Nanobody mutations against a DUF6916 domain

The target was a DUF6916 domain-containing protein from a Saprospiraceae bacterium.

Target sequence: MNIATFQELVGQEFKVTFSEEHEYMLTLAKVLEGNPIPELELEPYTLEFIGDVDSPVYSQGSFVVNHEKLGDMTLFLIPRQPDKNGIYYDCIVS

Starting nanobody sequence: QVQLQESGGGLVQPGGSLRLSCAASGTSSGLPIVGWYRQAPGKERELVASIMSLDRKKYAESVEGRFTISRDNVKNTLYLQMNSLKPEDTAMYYCRDFIADSWGQGTQVTVSS

This is the structural model for those sequences.
């Protein structure tokens, strides 16, 4: 899946299943290009998701993420320190 | 700063198995793109196996079918299961985090009868 696919979805909500009964809508806030890794022929990028400031903060892990256009994906999400705008999760995709 | 520490090396007979571990600390991005290298005496360091952010795995031709890379994203630990070991697999094994550009100090694997 290439970076352009996610760039078109900035601002849209993704459903994240943290556990069986804990599903939350997170907004894709940014897509950030990473440094190329020539040895692996990879051009990684970072997806920044943001959730409601009042939501629980989940520990890092691989979770099912759904979007209407993309279907189900398993993404490794890493929480960042929350701020007044919400709870952030980063995902590096390659 | 990401710090990587390998363990699990040792002396093993041909045909035997070993499981290497690489524990990571100090990571703010987890271990999204990581791999194992090895370096035999007198040879250049070579990539043995890698695992990418969506669990895509790649192996050097010489180890494919015998070695399995995996990771535990909760424990920030990378593994290399090495089966059907051959004398040619004798080397110092290193883990690498490609995002942090960090290396471990290595663990020795010696395959000898």
């Amino acid at each position: 899946m290439n970076i352009a696919t996610f760039q078109e979805l900035v601002g849209q909500e993704f459903k994240v299943t943290f556990s069986e009964e804990h599903e939350y809508m997170l907004t894709l806030a940014k897509v950030l290009e990473g440094n190329p890794i020539p040895e692996l022929e990879l051009e990684p990028y970072t997806l920044e998701f943001i959730g409601d400031v009042d939501s629980p903060v989940y520990s890092q892990g691989s979770f099912v993420v759904n979007h209407e256009k993309l279907g189900d994906m398993t993404l490794f999400l890493i929480p960042r320190q929350p701020d007044k705008n919400g709870i952030y999760y980063d995902c590096i995709v390659s | 700063q990401v710090q990587l520490q390998e363990s699990g090396g040792g002396l093993v007979q041909p045909g035997g198995s070993l499981r290497l571990s690489c524990a990571a600390s100090g990571t703010s991005s987890g271990l999204p793109i990581v791999g194992w290298y090895r370096q035999a005496p007198g040879k250049e360091r070579e990539l043995v196996a890698s695992i990418m952010s969506l669990d895509r795995k790649k192996y050097a031709e010489s180890v494919e079918g015998r070695f399995t890379i995996s990771r535990d994203n909760v424990k920030n630990t990378l593994y290399l299961q090495m089966n059907s070991l051959k004398p040619e697999d004798t080397a110092m094994y290193y883990c690498r985090d490609f995002i942090a550009d960090s290396w471990g100090q290595g663990t020795q694997v010696t395959v000898s009868s």

The target's site comprised helical Glu39 and Leu40, strand residues Phe76, Ile78, Ile92 and Val93, and loop residues Ile37, Glu41, Leu42, Pro44, Gln60 and Ser94. Numbering is sequential along each chain, not by an antibody scheme. All structures and changes in binding were computed, not measured.

Each round mutated the nanobody and compared it with the baseline, the best design so far. Mutations were carried forward only where stated.

Round 1. Ser29Asp/Ser50Thr/Ser53Arg/Arg96Lys ranked level with the baseline. In CDR2, Arg53 gave up serine's hydrogen bonds to target Ile92 and Ser94 and lay against target Phe76, while Thr50 moved closer to target Leu40. Lys96 in CDR3 preserved the salt bridge to target Glu39, and Asp29 stayed peripheral. New hydrogen bonds from binder Ser28 may have offset the losses.

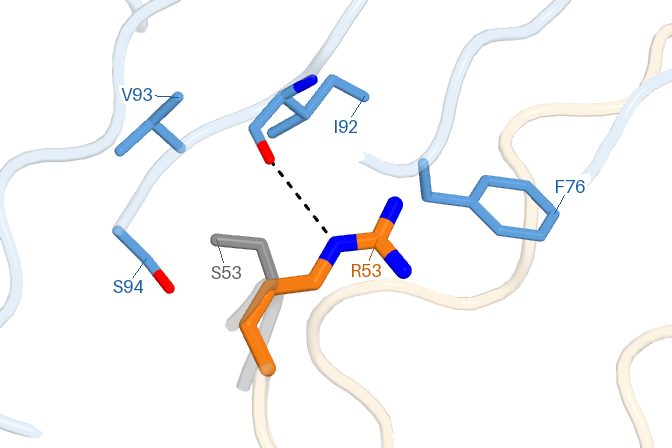
Ser53Arg near target Phe76, Ile92, Val93 and Ser94, with the old side chain gray, the new one orange and target residues blue. Each close-up shows one of several predicted models, with close polar atoms joined by dashes; the text follows the consensus of the predictions, so the two can differ.

Round 2. Gly30Ile, in CDR1, decreased predicted affinity. The added side chain only grazed target Gln60 and Phe76, while binder Ile33 and Ser53 each lost a contact with target Ser94. The branched residue may have shifted the loop without gaining useful packing.

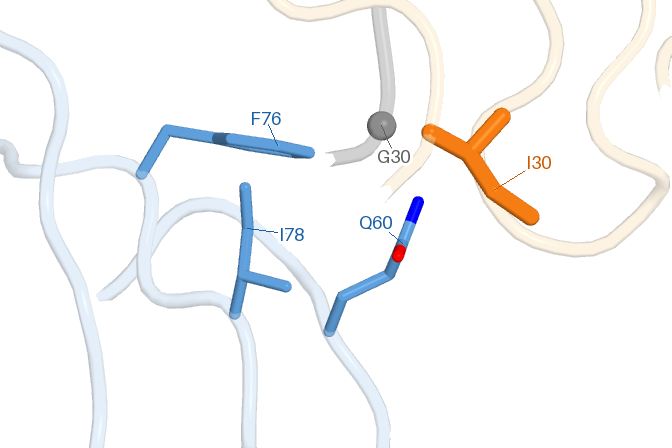
Gly30Ile near target Gln60, Phe76 and Ile78.

Round 3. For Gly30Lys/Pro32Leu/Met52Ile, the predicted effect was neutral. Lys30 rested on target Ile78, Leu32 added target Phe76 to its Ile92 contact, and Ile52 reached target Leu40 as well as Leu42. Binder Ser53 lost hydrogen bonds to target Ser94, possibly cancelling the broader packing.

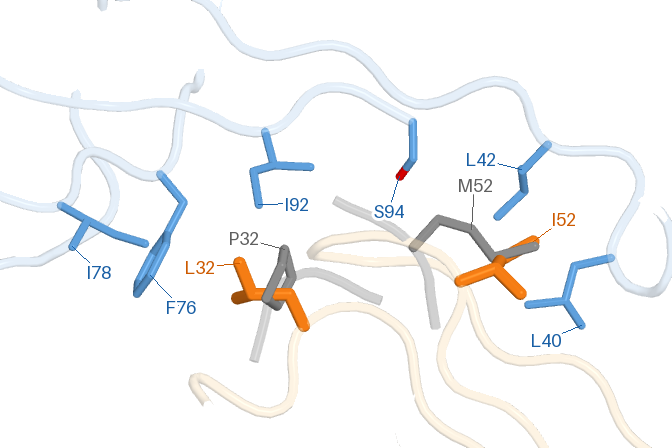
Met52Ile and Pro32Leu with target Leu40, Leu42, Phe76, Ile78, Ile92 and Ser94.

Round 4. Ser29Arg/Ile33Phe/Ser53Leu/Ile99Phe ranked far worse. No reliable complex was predicted. Ile33 had fitted against target Ile37, Leu42, Pro44 and Ser94, and Ile99 against target Ile92, so the aromatic rings may have been too bulky. Leucine also removed the hydroxyl at position 53, and no single cause could be isolated.

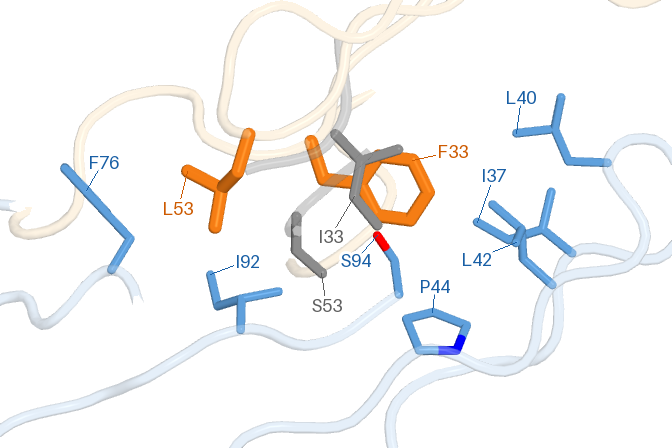
Ile33Phe and Ser53Leu with target Ile37, Leu40, Leu42, Pro44, Phe76, Ile92 and Ser94.

Round 5. Phe98Trp, in CDR3, left predicted affinity essentially unchanged. Tryptophan kept the packing against target Ile37 and Leu40 and added a hydrogen bond to target Glu39. Binder Arg96 lost its salt bridge to that glutamate, so one polar contact apparently replaced another.

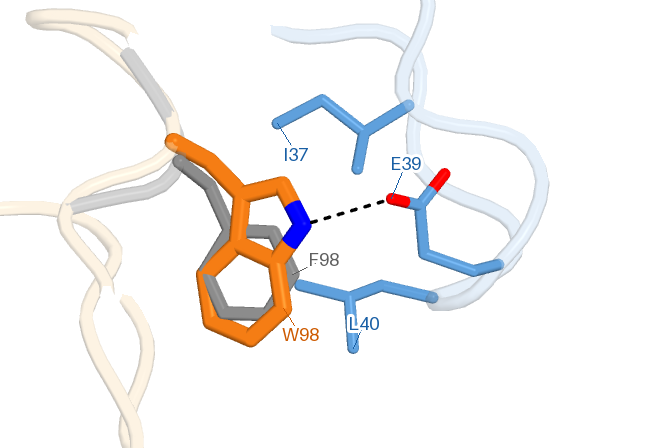
Phe98Trp beside target Ile37, Glu39 and Leu40.

Round 6. The predicted effect of Arg96Gly was strongly negative. Glycine removed the charge that had paired with target Glu39, and the binding mode became uncertain. Since the salt bridge had been replaceable in round 5, the cause may have been leaving the glutamate without a partner, or loosening CDR3.

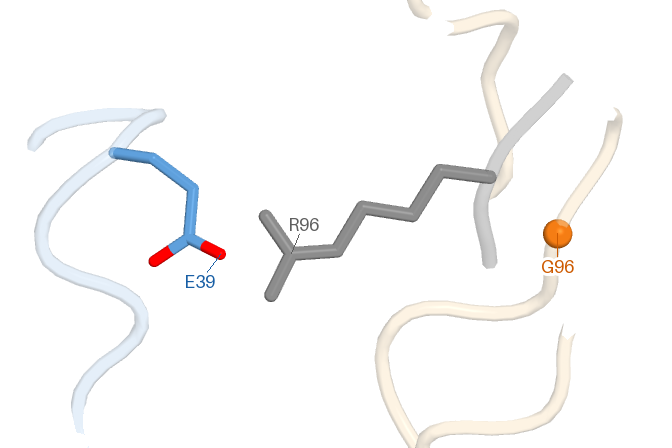
Arg96Gly opposite target Glu39.

Round 7. With Ser28Ile/Phe98Tyr/Ile99Asp, predicted affinity decreased. Tyr98 retained the aromatic contacts with target Ile37 and Leu40, but Ile28 found no stable partner and Asp99 only brushed target Ile92. Replacing hydrophobic packing with a charge at position 99 was a plausible cause, though it was not tested alone.

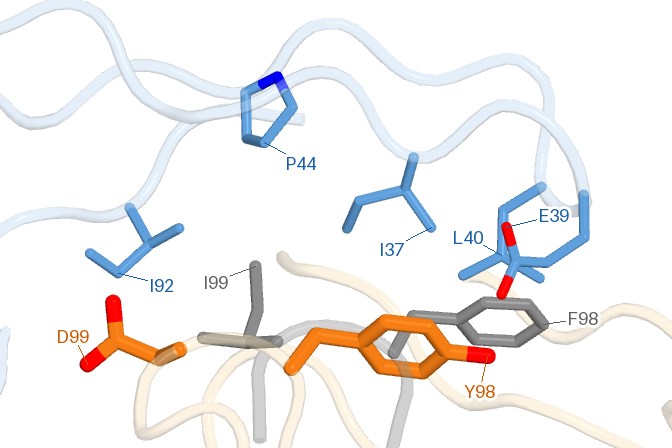
Phe98Tyr and Ile99Asp with target Ile37, Glu39, Leu40, Pro44 and Ile92.

Round 8. Ile33Phe/Ser53Ala/Leu54Thr/Arg96Met ranked far below the baseline. The nanobody could not be placed with confidence. The set enlarged the side chain facing target Ile37 and Pro44, removed the hydroxyl at the end of the target's last strand, and eliminated the charge opposite target Glu39. Any of these could have contributed; Leu54 had made only marginal contact.

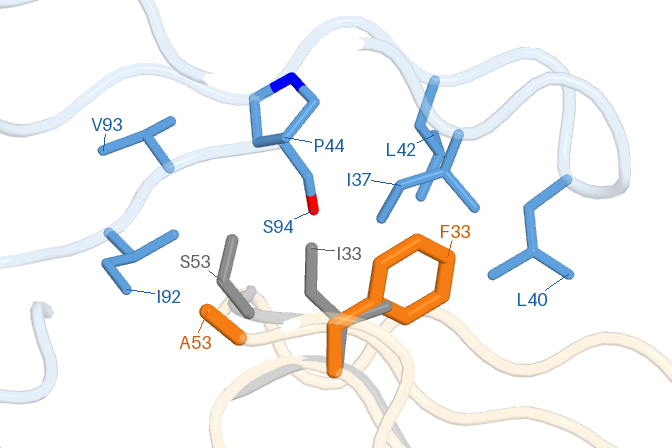
Ile33Phe and Ser53Ala, laid onto the baseline pose, with target Ile37, Leu40, Leu42, Pro44, Ile92, Val93 and Ser94.

Round 9. Phe98Ser had a negative predicted effect. The model gave no dependable pose. A small polar side chain presumably could not cover target Ile37 and Leu40 as phenylalanine, tyrosine and tryptophan had.

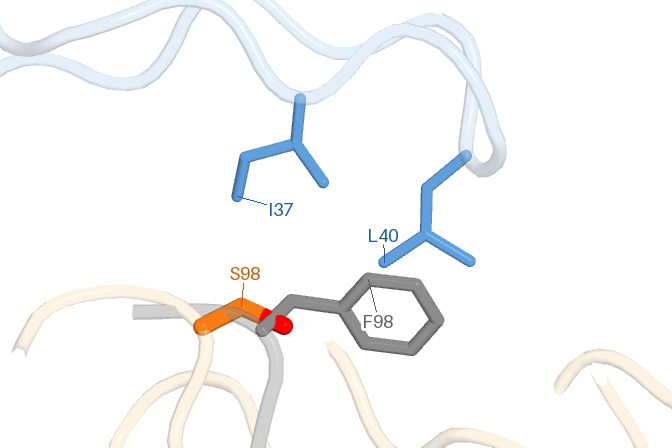
Phe98Ser beside target Ile37 and Leu40.

Round 10. Predicted affinity fell sharply with Ile33Arg. No convincing complex remained. Isoleucine had occupied a largely nonpolar patch around target Ile37, Leu42 and Pro44, which probably could not accommodate a long, charged side chain.

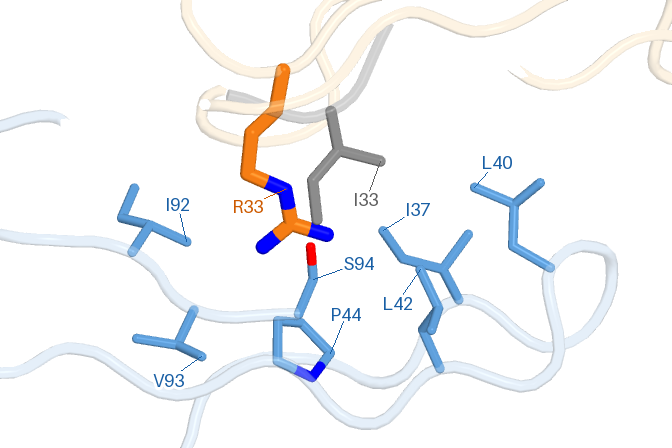
Ile33Arg among target Ile37, Leu40, Leu42, Pro44, Ile92, Val93 and Ser94.

Round 11. Ser53Glu ranked better and became the baseline. Glutamate lost the bond to the backbone of target Ile92 but still hydrogen-bonded to target Ser94, including its backbone, and packed against it and Val93. Binder Pro32, Ser50 and Leu54 gained packing on target Ile78, Leu40 and Thr74, respectively, while binder Ile33 lost target Pro44 and Ser94. The longer side chain may have kept a polar anchor while letting the nanobody settle differently.

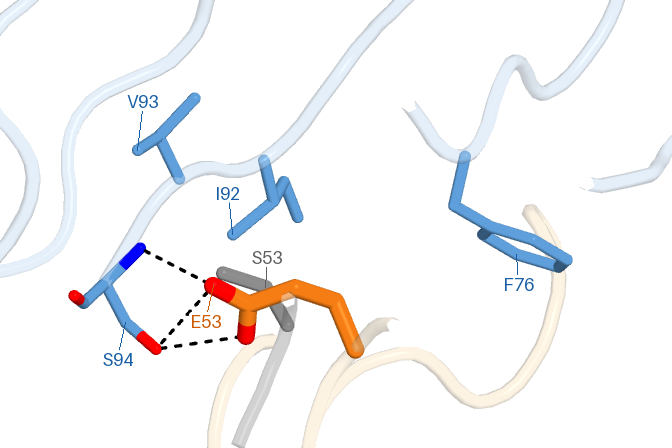
Ser53Glu near target Phe76, Ile92, Val93 and Ser94.

Round 12. Pro32Leu made no appreciable difference to the ranking. Leucine added target Phe76 to proline's contacts with Ile78 and Ile92. In the binder framework, Asn73 and Asn76 lost hydrogen bonds to target Gln60, and Asn73 left target Phe76, which may have balanced the gain.

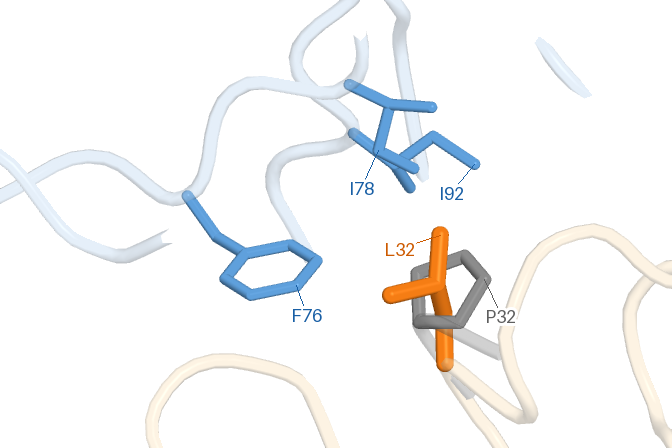
Pro32Leu against target Phe76, Ile78 and Ile92.

Round 13. The predicted effect of Ser29Ala was negligible. Serine had lightly touched target Ile78, and alanine did the same with target Gln60, consistent with a position at the rim of the interface.

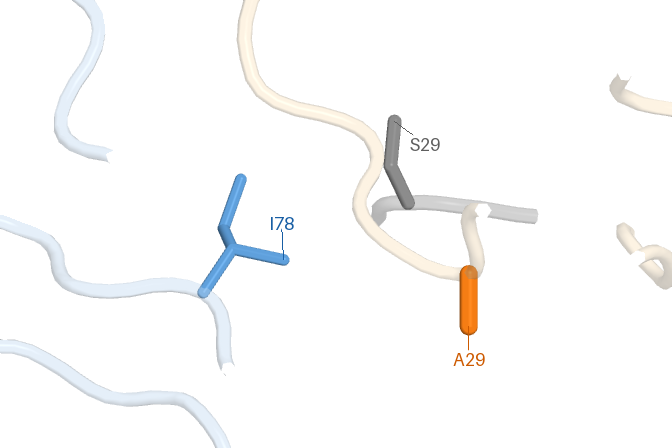
Ser29Ala near target Ile78.

Round 14. Ser50Met ranked worse. Methionine contacted target Leu40 as serine had, but binder Ile33 lost target Ile37. The larger side chain may have crowded this part of the interface without reaching a new partner.

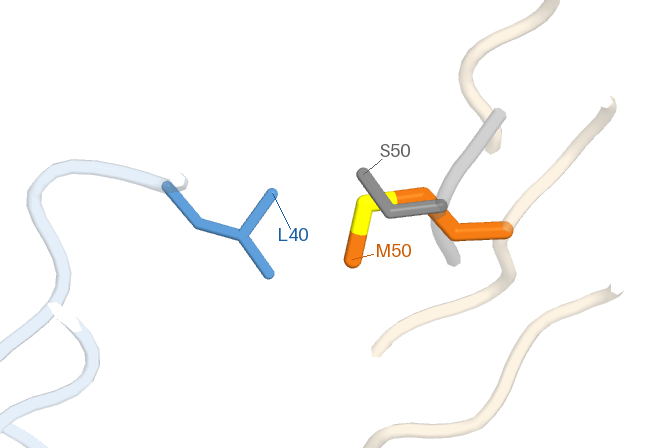
Ser50Met beside target Leu40.

Round 15. Gly30Tyr/Pro32Leu/Met52Val/Phe98Trp increased predicted affinity, and all four mutations were carried forward. Tyr30 lay against target Gln60 and Ile78, which glycine had scarcely reached. Leu32 spanned target Phe76, Ile78 and Ile92, and Trp98 again hydrogen-bonded to target Glu39. Val52 largely withdrew from target Leu42, and binder Ile33 exchanged that residue for target Pro44. Leu32 and Trp98 had each been neutral alone on earlier baselines, so the gain may have come from the other mutations or from the combination.

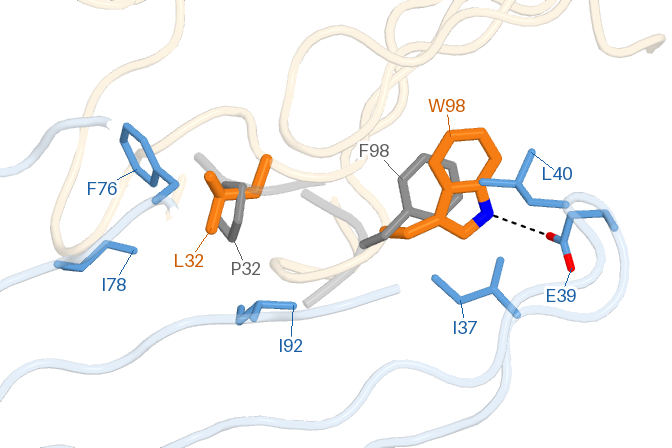
Phe98Trp and Pro32Leu with target Ile37, Glu39, Leu40, Phe76, Ile78 and Ile92.

Round 16. For Ile33Lys/Leu54Asp/Arg56Lys, predicted affinity decreased steeply. The pose was no longer well defined. The replaced residues had packed on target Ile37 and Pro44 (Ile33), touched target Thr74 (Leu54) and hydrogen-bonded to target Ser94 (Arg56). By analogy with round 10, the charge at position 33 was the likeliest cause, although it was not isolated.

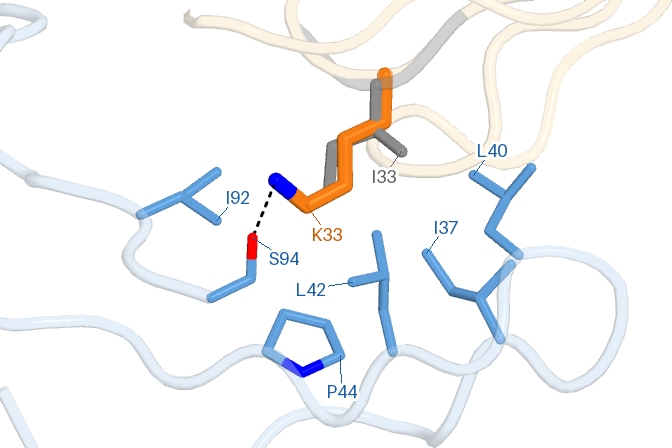
Ile33Lys among target Ile37, Leu40, Leu42, Pro44, Ile92 and Ser94.

Round 17. Ser29Ala/Leu54Thr/Ile99Leu had a positive predicted effect and became the baseline. Leu99 packed against target Ile92 as isoleucine had, and position 29 remained out of contact. Thr54 gave up the contact with target Thr74, and binder Arg56 lost its hydrogen bond to target Ser94. These contacts did not explain the improvement.

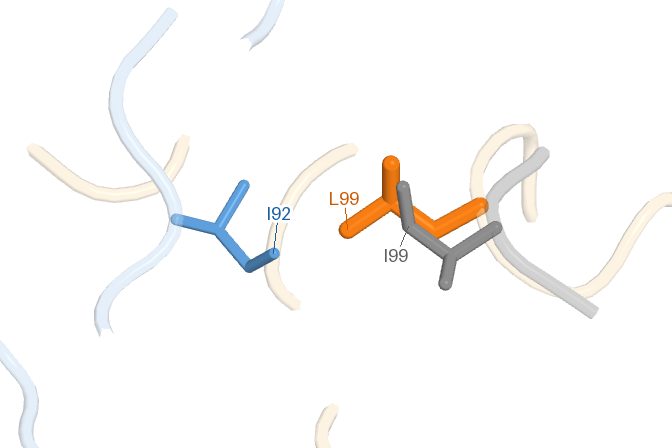
Ile99Leu against target Ile92.

Round 18. Lys57Thr, in CDR2, ranked about the same as the baseline. Neither side chain made lasting contact with the target, which probably accounted for the indifference.

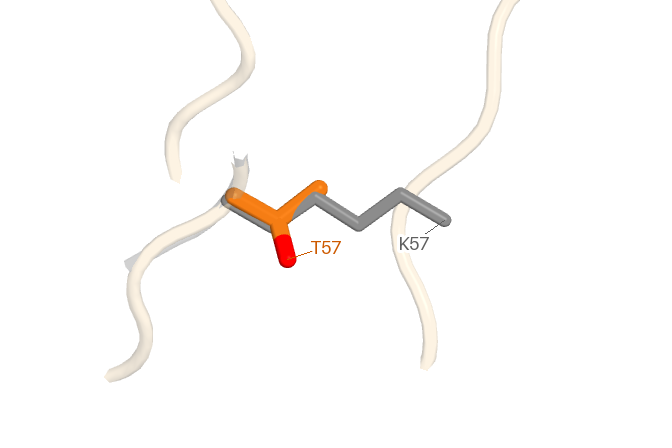
Lys57Thr, with no target residue close enough to be drawn.

The best design came from round 17 and carried Ser29Ala/Gly30Tyr/Pro32Leu/Met52Val/Ser53Glu/Leu54Thr/Phe98Trp/Ile99Leu. It ranked far better than the starting nanobody, and its interface was predicted with confidence.

Final sequence: QVQLQESGGGLVQPGGSLRLSCAASGTSAYLLIVGWYRQAPGKERELVASIVETDRKKYAESVEGRFTISRDNVKNTLYLQMNSLKPEDTAMYYCRDWLADSWGQGTQVTVSS

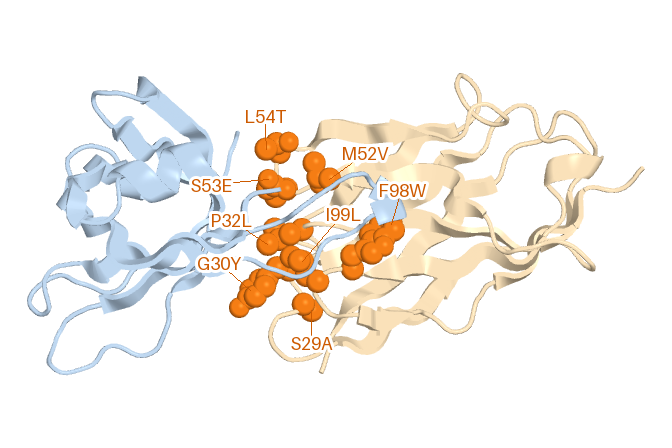
The final complex, with the target pale blue, the binder pale orange and side chains that differ from the start shown as orange spheres.

Overall, the predictions favored hydrophobic coverage of two target patches. At target Ile37, Leu40 and Pro44, they favored isoleucine at binder position 33, an aromatic ring at 98 and a small residue at 50. Across target Phe76, Ile78 and Ile92, the best design used aliphatic leucines at binder positions 32 and 99, with Tyr30 extending the surface to target Gln60.

Two polar anchors completed the predicted interface. Target Ser94 was best served by glutamate at binder position 53. Target Glu39 appeared to need a cationic or hydrogen-bonding partner: initially binder Arg96, and in the final model Trp98 and framework Tyr37.

The predictions disfavored arginine at binder position 33, glycine at 96, serine at 98, methionine at 50 and isoleucine at 30. Lysine or phenylalanine at 33 and aspartate at 99 also appeared best avoided, although they were tested only alongside other mutations.